Interviewer: We start with an 89-residue minibinder against a galectin from teleost fish.

Target: MLITINGQVKPNAKMFTVDFLRGKDIAFHFNPRFNEGGKQAIVRNHKMGDRWGKEERGIQTQFPFVPNTPFEMKILCTFNEFKVAVNNTQVLEFKHRIRELSQINRLSIYNDINLASVRAETLP

Starting design: LKSEKEREYFLVLPSDDDEEPRVEIFRFKRNDPKKLKELIKEVKETNGLPLLRPASEGIINIKEAKKEAKGQKEKVLKILKKWLKEAEQ

Backbone model:
Amino acid sequence: MLITINGQVKPNAKMFTVDFLRGKDIAFHFNPRFNEGGKQAIVRNHKMGDRWGKEERGIQTQFPFVPNTPFEMKILCTFNEFKVAVNNTQVLEFKHRIRELSQINRLSIYNDINLASVRAETLP
Amino acid sequence: LKSEKEREYFLVLPSDDDEEPRVEIFRFKRNDPKKLKELIKEVKETNGLPLLRPASEGIINIKEAKKEAKGQKEKVLKILKKWLKEAEQ
Repeated sequence: MLITINGQVKPNAKMFTVDFLRGKDIAFHFNPRFNEGGKQAIVRNHKMGDRWGKEERGIQTQFPFVPNTPFEMKILCTFNEFKVAVNNTQVLEFKHRIRELSQINRLSIYNDINLASVRAETLP
Repeated sequence: LKSEKEREYFLVLPSDDDEEPRVEIFRFKRNDPKKLKELIKEVKETNGLPLLRPASEGIINIKEAKKEAKGQKEKVLKILKKWLKEAEQ
């Protein structure tokens, strides 16, 4: 499964969020933050039984989101992990913690993002 | 090609609030009564603008979805309730 998001970060953004959900649980919480103690970070986690897991913060590149700037983000759900690329550069991977992948059927996009389009594809 | 009975659909709920933008997208099959009951509840409770689309259309343009979804809440509920009745027979 491949999700392609075309959007634009708001000019004075504090954060935006993409959640992949299984019922009320969050399988993949993807949360770029633009000013966390003066620094930019991408926080990832899962939520199960109303409890957050351990945060992951490492990224493979410089922080890829620029306020007031359009971007293209691809999120690939493989058997083992979510892979995230922004403007054709892979930024991070997130190993699956919630393993019932076929039950992940809700996408929530919110906070300081103007969303232009979402594409969902099933890959061969 | 897969039959229409096995086709997946999106229920798209873009917010009507520019200050707190939110888009919810649910993927589901029209022959799943448990999921249809859940989605009917989501549509009834939302302040957003519900839209049903076949998943085969691929891309969802958010501005066009918001425009198309205006005034469509009762139509969406009627369709989901019809599909629920068909799925439970």

How does it sit?

Designer: Its second strand, Arg22 to Arg27, runs along target residues Asn105 to Tyr110, while binder residues Gly58 to Ile62 follow target Leu115 to Ala120. Backbone hydrogen bonds secure both stretches. All structures and binding effects here are computed predictions, not measurements.

Interviewer: What about leucine in place of Phe10, asparagine in place of Arg22 and arginine in place of Val23?

Designer: Predicted affinity decreases sharply, and the binder cannot be placed reliably. The original side chains rested against target Ala120, Tyr110 and Leu115, respectively. Putting a charge beside Leu115 may be costly, but no edit is isolated.

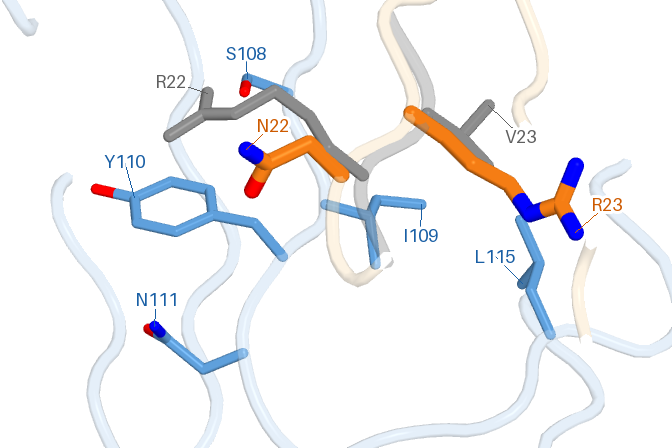
Arginine at 23 and asparagine at 22 near target Tyr110 and Leu115, with old side chains gray, new ones orange and target residues blue. The close-ups each come from a single predicted structure, whose polar contacts are dashed; the text follows the consensus of the predictions, so the two can differ.

Interviewer: Proline in place of Arg22, with valine in place of Ile25?

Designer: That comes out far behind in the prediction. Proline only grazes target Tyr110 and lacks the backbone NH used in strand pairing. The shorter valine keeps its backbone bond but loses packing against target Leu107 and Val118.

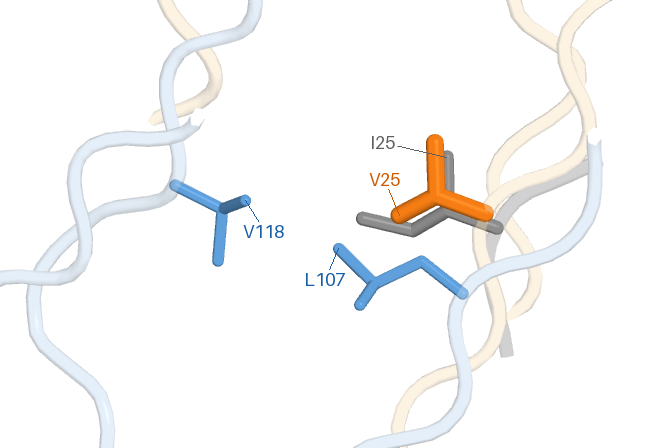
Valine at 25, with target Leu107 and Val118.

Interviewer: Lysine in place of Arg22 and lysine in place of Glu24?

Designer: The pair is predicted to be very damaging. Glu24's salt bridge to target Arg106 and hydrogen bond to Ser108 vanish, and Lys22 sits near target Lys10. This positively charged stretch probably disfavors more positive charge.

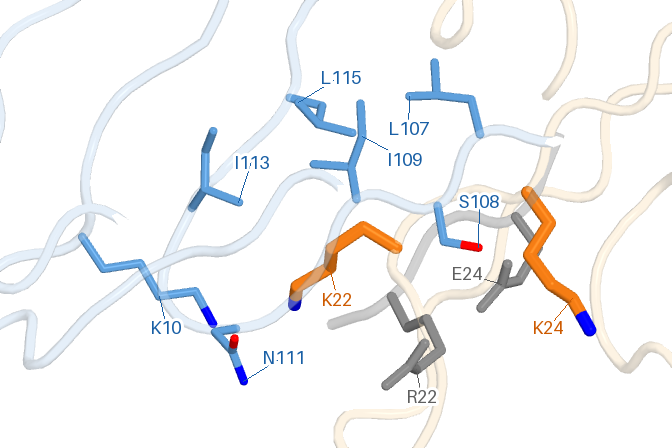
Lysines at 22 and 24, with target Lys10 and Ser108.

Interviewer: Isoleucine in place of Glu19, with alanine in place of Pro21?

Designer: Predicted affinity decreases. Loop residue 19 had little contact to lose, but alanine gives up proline's packing against target Lys10 and backbone bond with Asn111. The loop may need proline's stiffness.

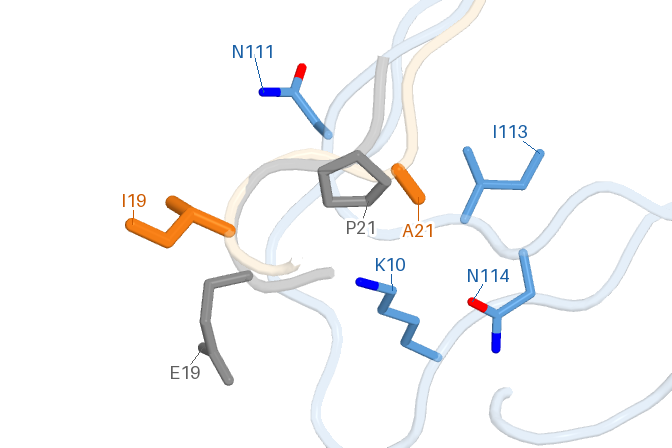
Alanine at 21 and isoleucine at 19, with target Lys10 and Asn111.

Interviewer: Methionine in place of Asn61?

Designer: This is predicted to be advantageous, and becomes the reference. Asparagine only brushed target Ala116 and Ser117, whereas methionine makes a backbone bond with Val118. Methionine generally suits strands better, which may improve the pairing. Elsewhere, binder Asp18 gains a salt bridge to target Lys10.

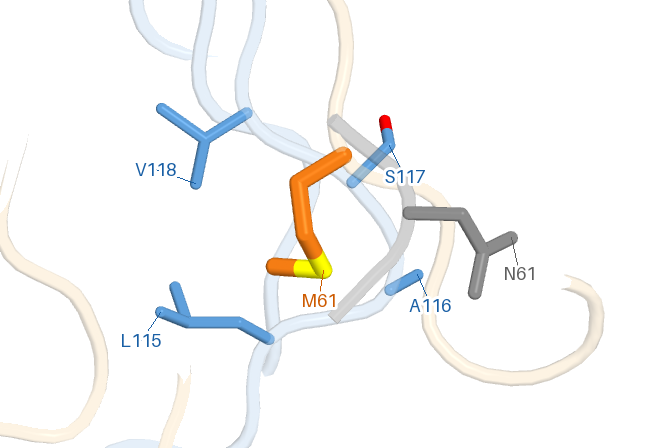
Methionine at 61, with target Ala116, Ser117 and Val118.

Interviewer: Isoleucine in place of Pro21?

Designer: It comes out behind in the prediction. In this reference proline only skims target Ile109 and Tyr110, and isoleucine does likewise. Binder Asp18 loses its salt bridge, again suggesting that proline shapes the loop.

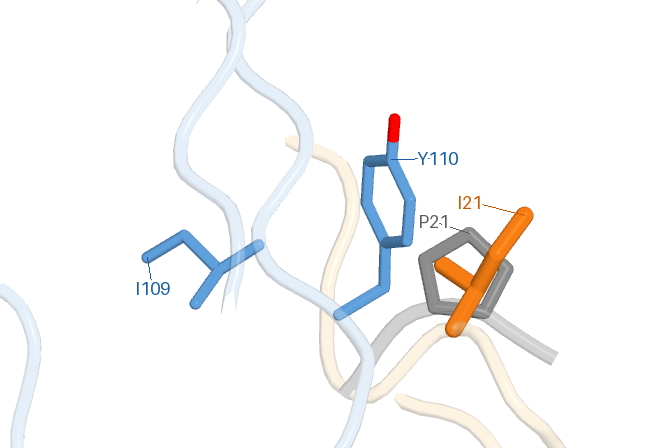
Isoleucine at 21, with target Ile109 and Tyr110.

Interviewer: Leucine in place of Ile59?

Designer: Predicted affinity decreases. This strand position trades a backbone bond with target Ala120 for packing against Arg119. Neighboring binder residues gain backbone bonds, so the contacts don't clearly explain the decline.

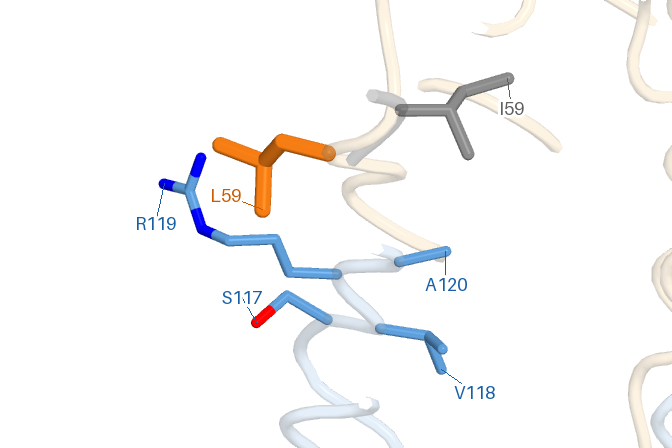
Leucine at 59, with target Arg119 and Ala120.

Interviewer: And leucine in place of Ile59 alongside lysine in place of Glu20 and lysine in place of Glu64?

Designer: The variant falls behind in the prediction. Leucine keeps the bond with target Ala120, and neither lysine makes lasting contact. Binder Asp18 loses its bridge to target Lys10, perhaps because its loop is now less negative.

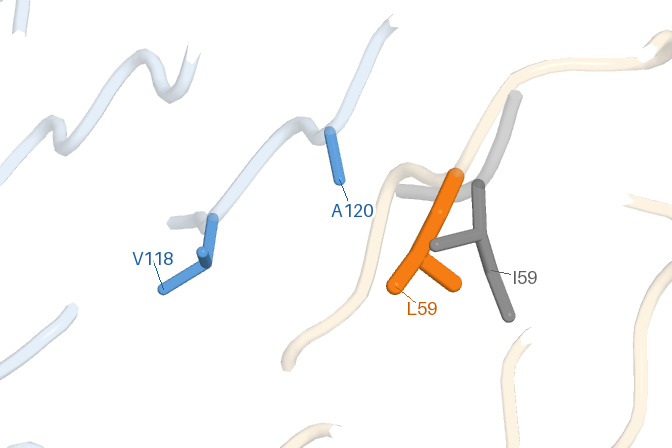
Leucine at 59, with target Val118 and Ala120.

Interviewer: Tryptophan in place of Glu24, asparagine in place of Arg27 and phenylalanine in place of Met61?

Designer: Predicted affinity decreases steeply. Tryptophan lies against target Arg106 and Ser108 without reproducing glutamate's polar bonds, and asparagine loses arginine's hydrogen bonds to the backbone of target Ser102 and Ile104. Position 61 keeps its backbone bond.

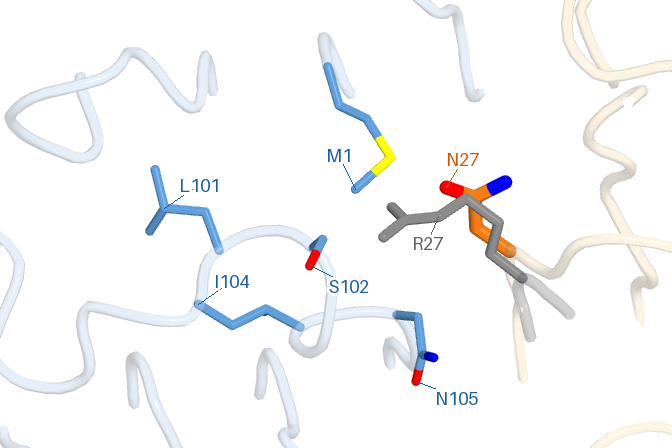
Asparagine at 27, with target Ser102, Ile104 and Asn105.

Interviewer: Histidine in place of Ala55?

Designer: That is predicted to be damaging. Alanine's backbone hydrogen-bonded to target Thr122, which histidine hardly reaches. The larger side chain may shift this loop.

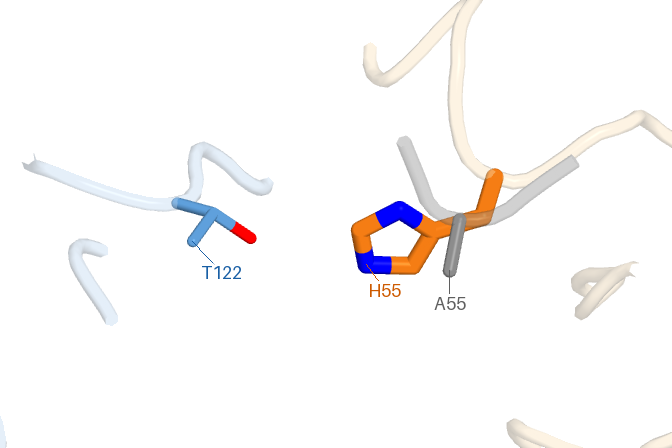
Histidine at 55, with target Thr122.

Interviewer: Glycine in place of Ala55?

Designer: It also comes out behind in the prediction, losing steady contact with target Thr122. Since larger and smaller both lose the bond, alanine probably holds a suitable loop shape.

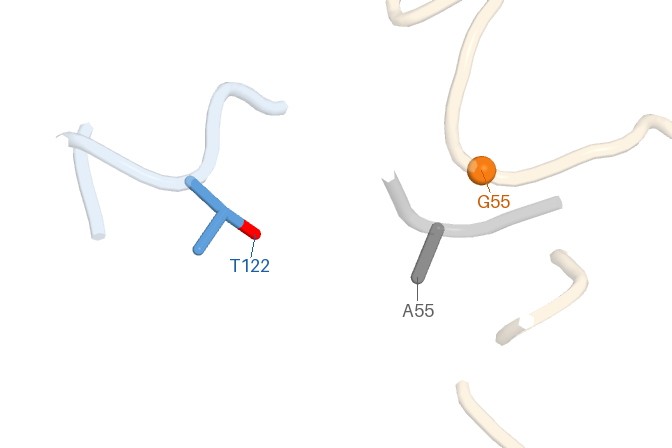
Glycine at 55, with target Thr122.

Interviewer: Proline in place of Phe10, phenylalanine in place of Arg22 and tryptophan in place of Glu24?

Designer: Together they are predicted to be severely damaging, leaving no dependable binding arrangement. Phe10 had nestled against target Met1, Ala120 and Thr122, while Arg22 and Glu24 supplied polar bonds. Proline could also disrupt the binder's first strand.

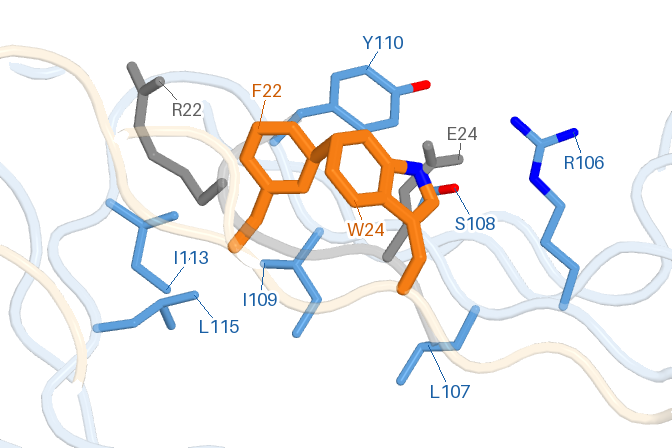
Phenylalanine at 22 and tryptophan at 24, overlaid on the reference pose, with target Arg106 and Tyr110.

Interviewer: Tyrosine in place of Val23?

Designer: Predicted affinity decreases. Tyrosine retains valine's contacts with target Ile109 and Leu115, adding a hydrogen bond to Leu115's backbone. However, binder Arg22 loses its backbone bond and Asp18 its salt bridge, so the ring may displace its neighbors.

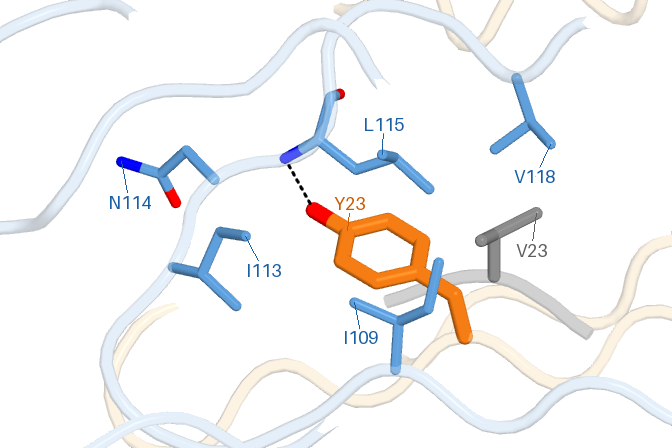
Tyrosine at 23, with target Ile109 and Leu115.

Interviewer: Glutamine in place of Ile25, with valine in place of Gly58?

Designer: This lands far behind in the prediction, with the binder's placement uncertain. Ile25 had packed against target Leu107 and Ala120, a nonpolar patch unlikely to suit glutamine. Valine may also strain the loop where glycine skirted Ala120.

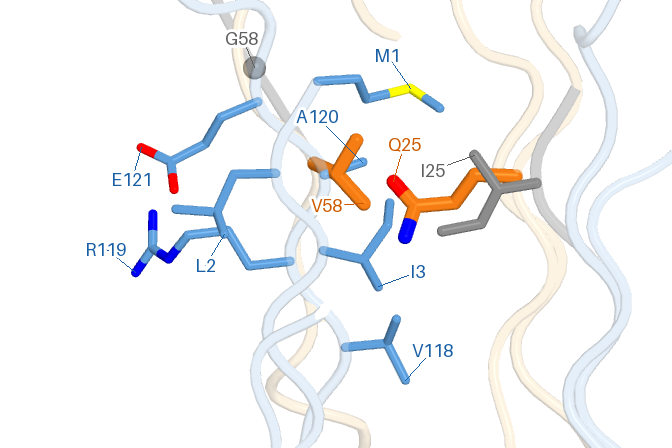
Glutamine at 25 and valine at 58, overlaid on the reference pose, with target Val118 and Ala120.

Interviewer: Alanine in place of Pro50, leucine in place of Ile59 and lysine in place of Glu64?

Designer: Predicted affinity increases, and all three enter the reference. Leucine again swaps the target Ala120 bond for packing against Arg119, while positions 50 and 64 have no lasting contact. Leucine alone fared worse, so Ala50 may help indirectly through the fold, though nothing isolates it.

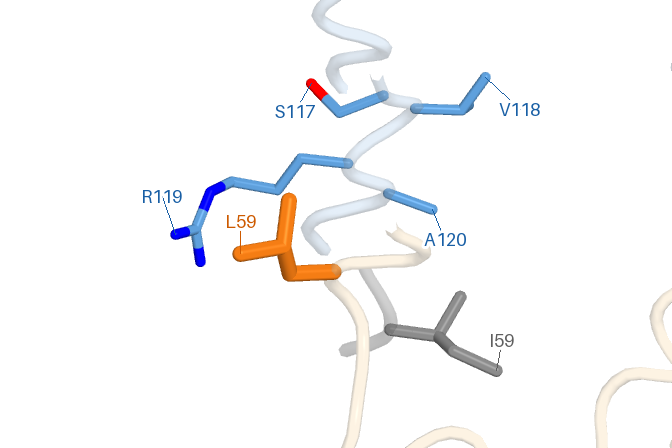
Leucine at 59, with target Arg119 and Ala120.

Interviewer: Phenylalanine in place of Glu24, with valine in place of Ile62?

Designer: They come out far behind in the prediction. Valine preserves isoleucine's contacts with target Leu115, Ala116 and Ser117. Phenylalanine forfeits the Arg106 salt bridge and Ser108 hydrogen bond, making it the likelier cause.

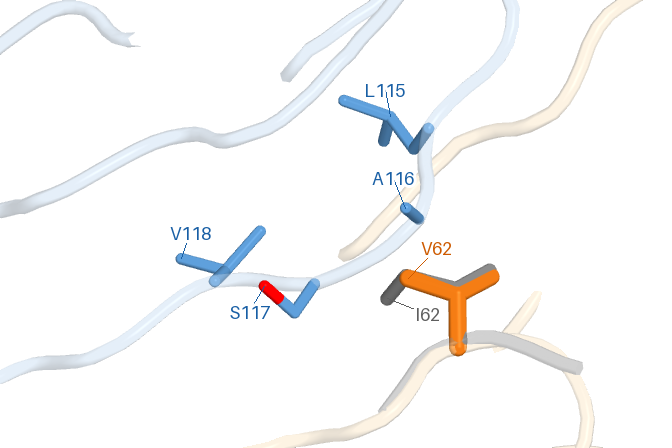
Valine at 62, with target Leu115, Ala116 and Ser117.

Interviewer: Serine in place of Val23, glycine in place of Glu24 and tyrosine in place of Phe26?

Designer: Predicted affinity decreases drastically, and no trustworthy pose emerges. Serine offers target Leu115 little nonpolar surface, while glycine cannot bridge to Arg106 and may loosen the strand. Tyrosine's part is unclear.

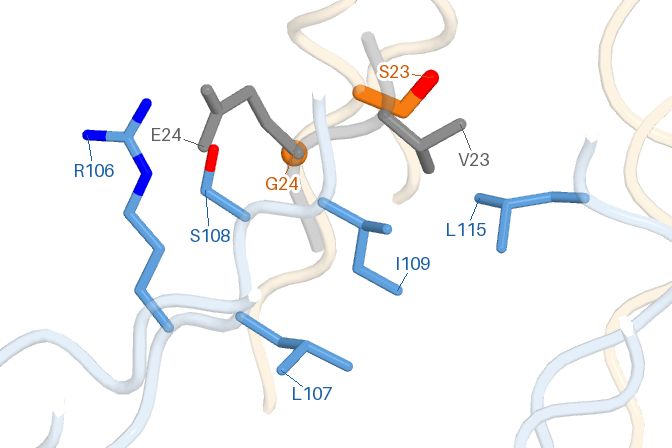
Serine at 23 and glycine at 24, with target Arg106, Ser108 and Leu115.

Interviewer: Isoleucine in place of Phe26, with leucine in place of Gly48?

Designer: The combination is predicted to be advantageous, and both edits join the reference. Isoleucine leans on target Arg106 as phenylalanine did, and loop residue 48 still has no steady contact. The contacts don't explain the gain; either edit might stabilize the binder itself.

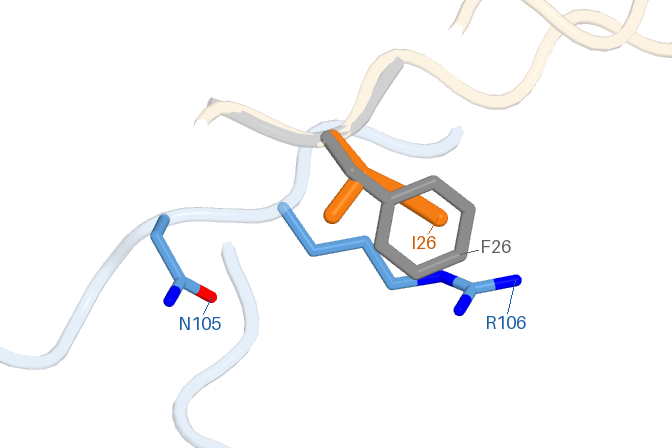
Isoleucine at 26, with target Asn105 and Arg106.

Interviewer: Leucine in place of Val23?

Designer: It is predicted to be tolerated, with essentially no change, so valine stays. Leucine keeps the backbone bond with target Ile109 and packing against Leu115, and also reaches Val118. There seems to be room for a slightly larger aliphatic side chain.

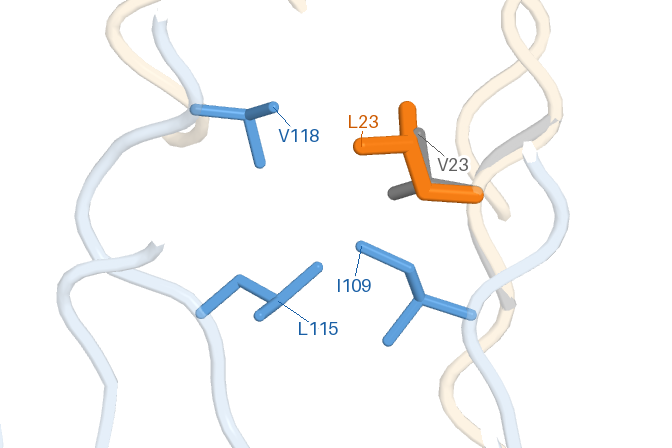
Leucine at 23, with target Ile109, Leu115 and Val118.

Interviewer: Which design is best overall?

Designer: The one carrying Ile26, Leu48, Ala50, Leu59, Met61 and Lys64. It comes out far ahead of the start in the prediction, with a confidently modelled interface.

Final design: LKSEKEREYFLVLPSDDDEEPRVEIIRFKRNDPKKLKELIKEVKETNLLALLRPASEGLIMIKKAKKEAKGQKEKVLKILKKWLKEAEQ

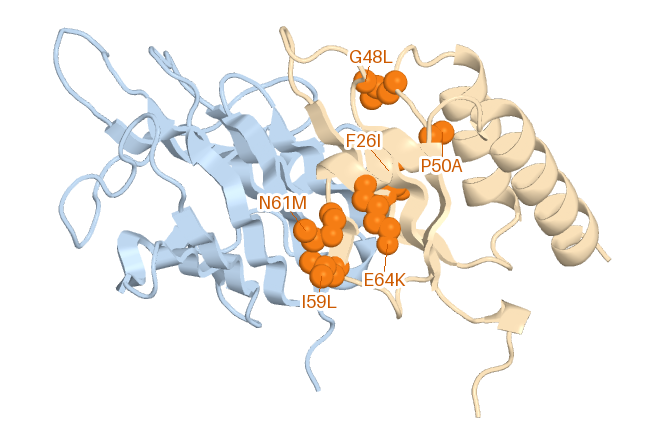
The final complex, with the target pale blue, the binder pale orange and side chains that differ from the start as orange spheres.

Interviewer: What does this target want from a binder?

Designer: The predictions favor backbone pairing along both target stretches, Asn105 to Asn111 and Ala116 to Ala120. They favor aliphatic side chains against target Leu107, Leu115 and Val118: valine or leucine at binder position 23, and isoleucine at 25 and 62. Methionine beats asparagine at 61. The best design also keeps binder Phe10 against target Ala120, and arginines at 22 and 27.

Binder Glu24 appears important for complementing target Arg106 and Ser108, although it was only replaced alongside other edits. In the binder's loops, the predictions favor keeping Pro21 and Ala55. They disfavor tyrosine at 23 and, less certainly, polar residues at 23 or 25, proline within the strands, and anything at 24 that gives up the negative charge.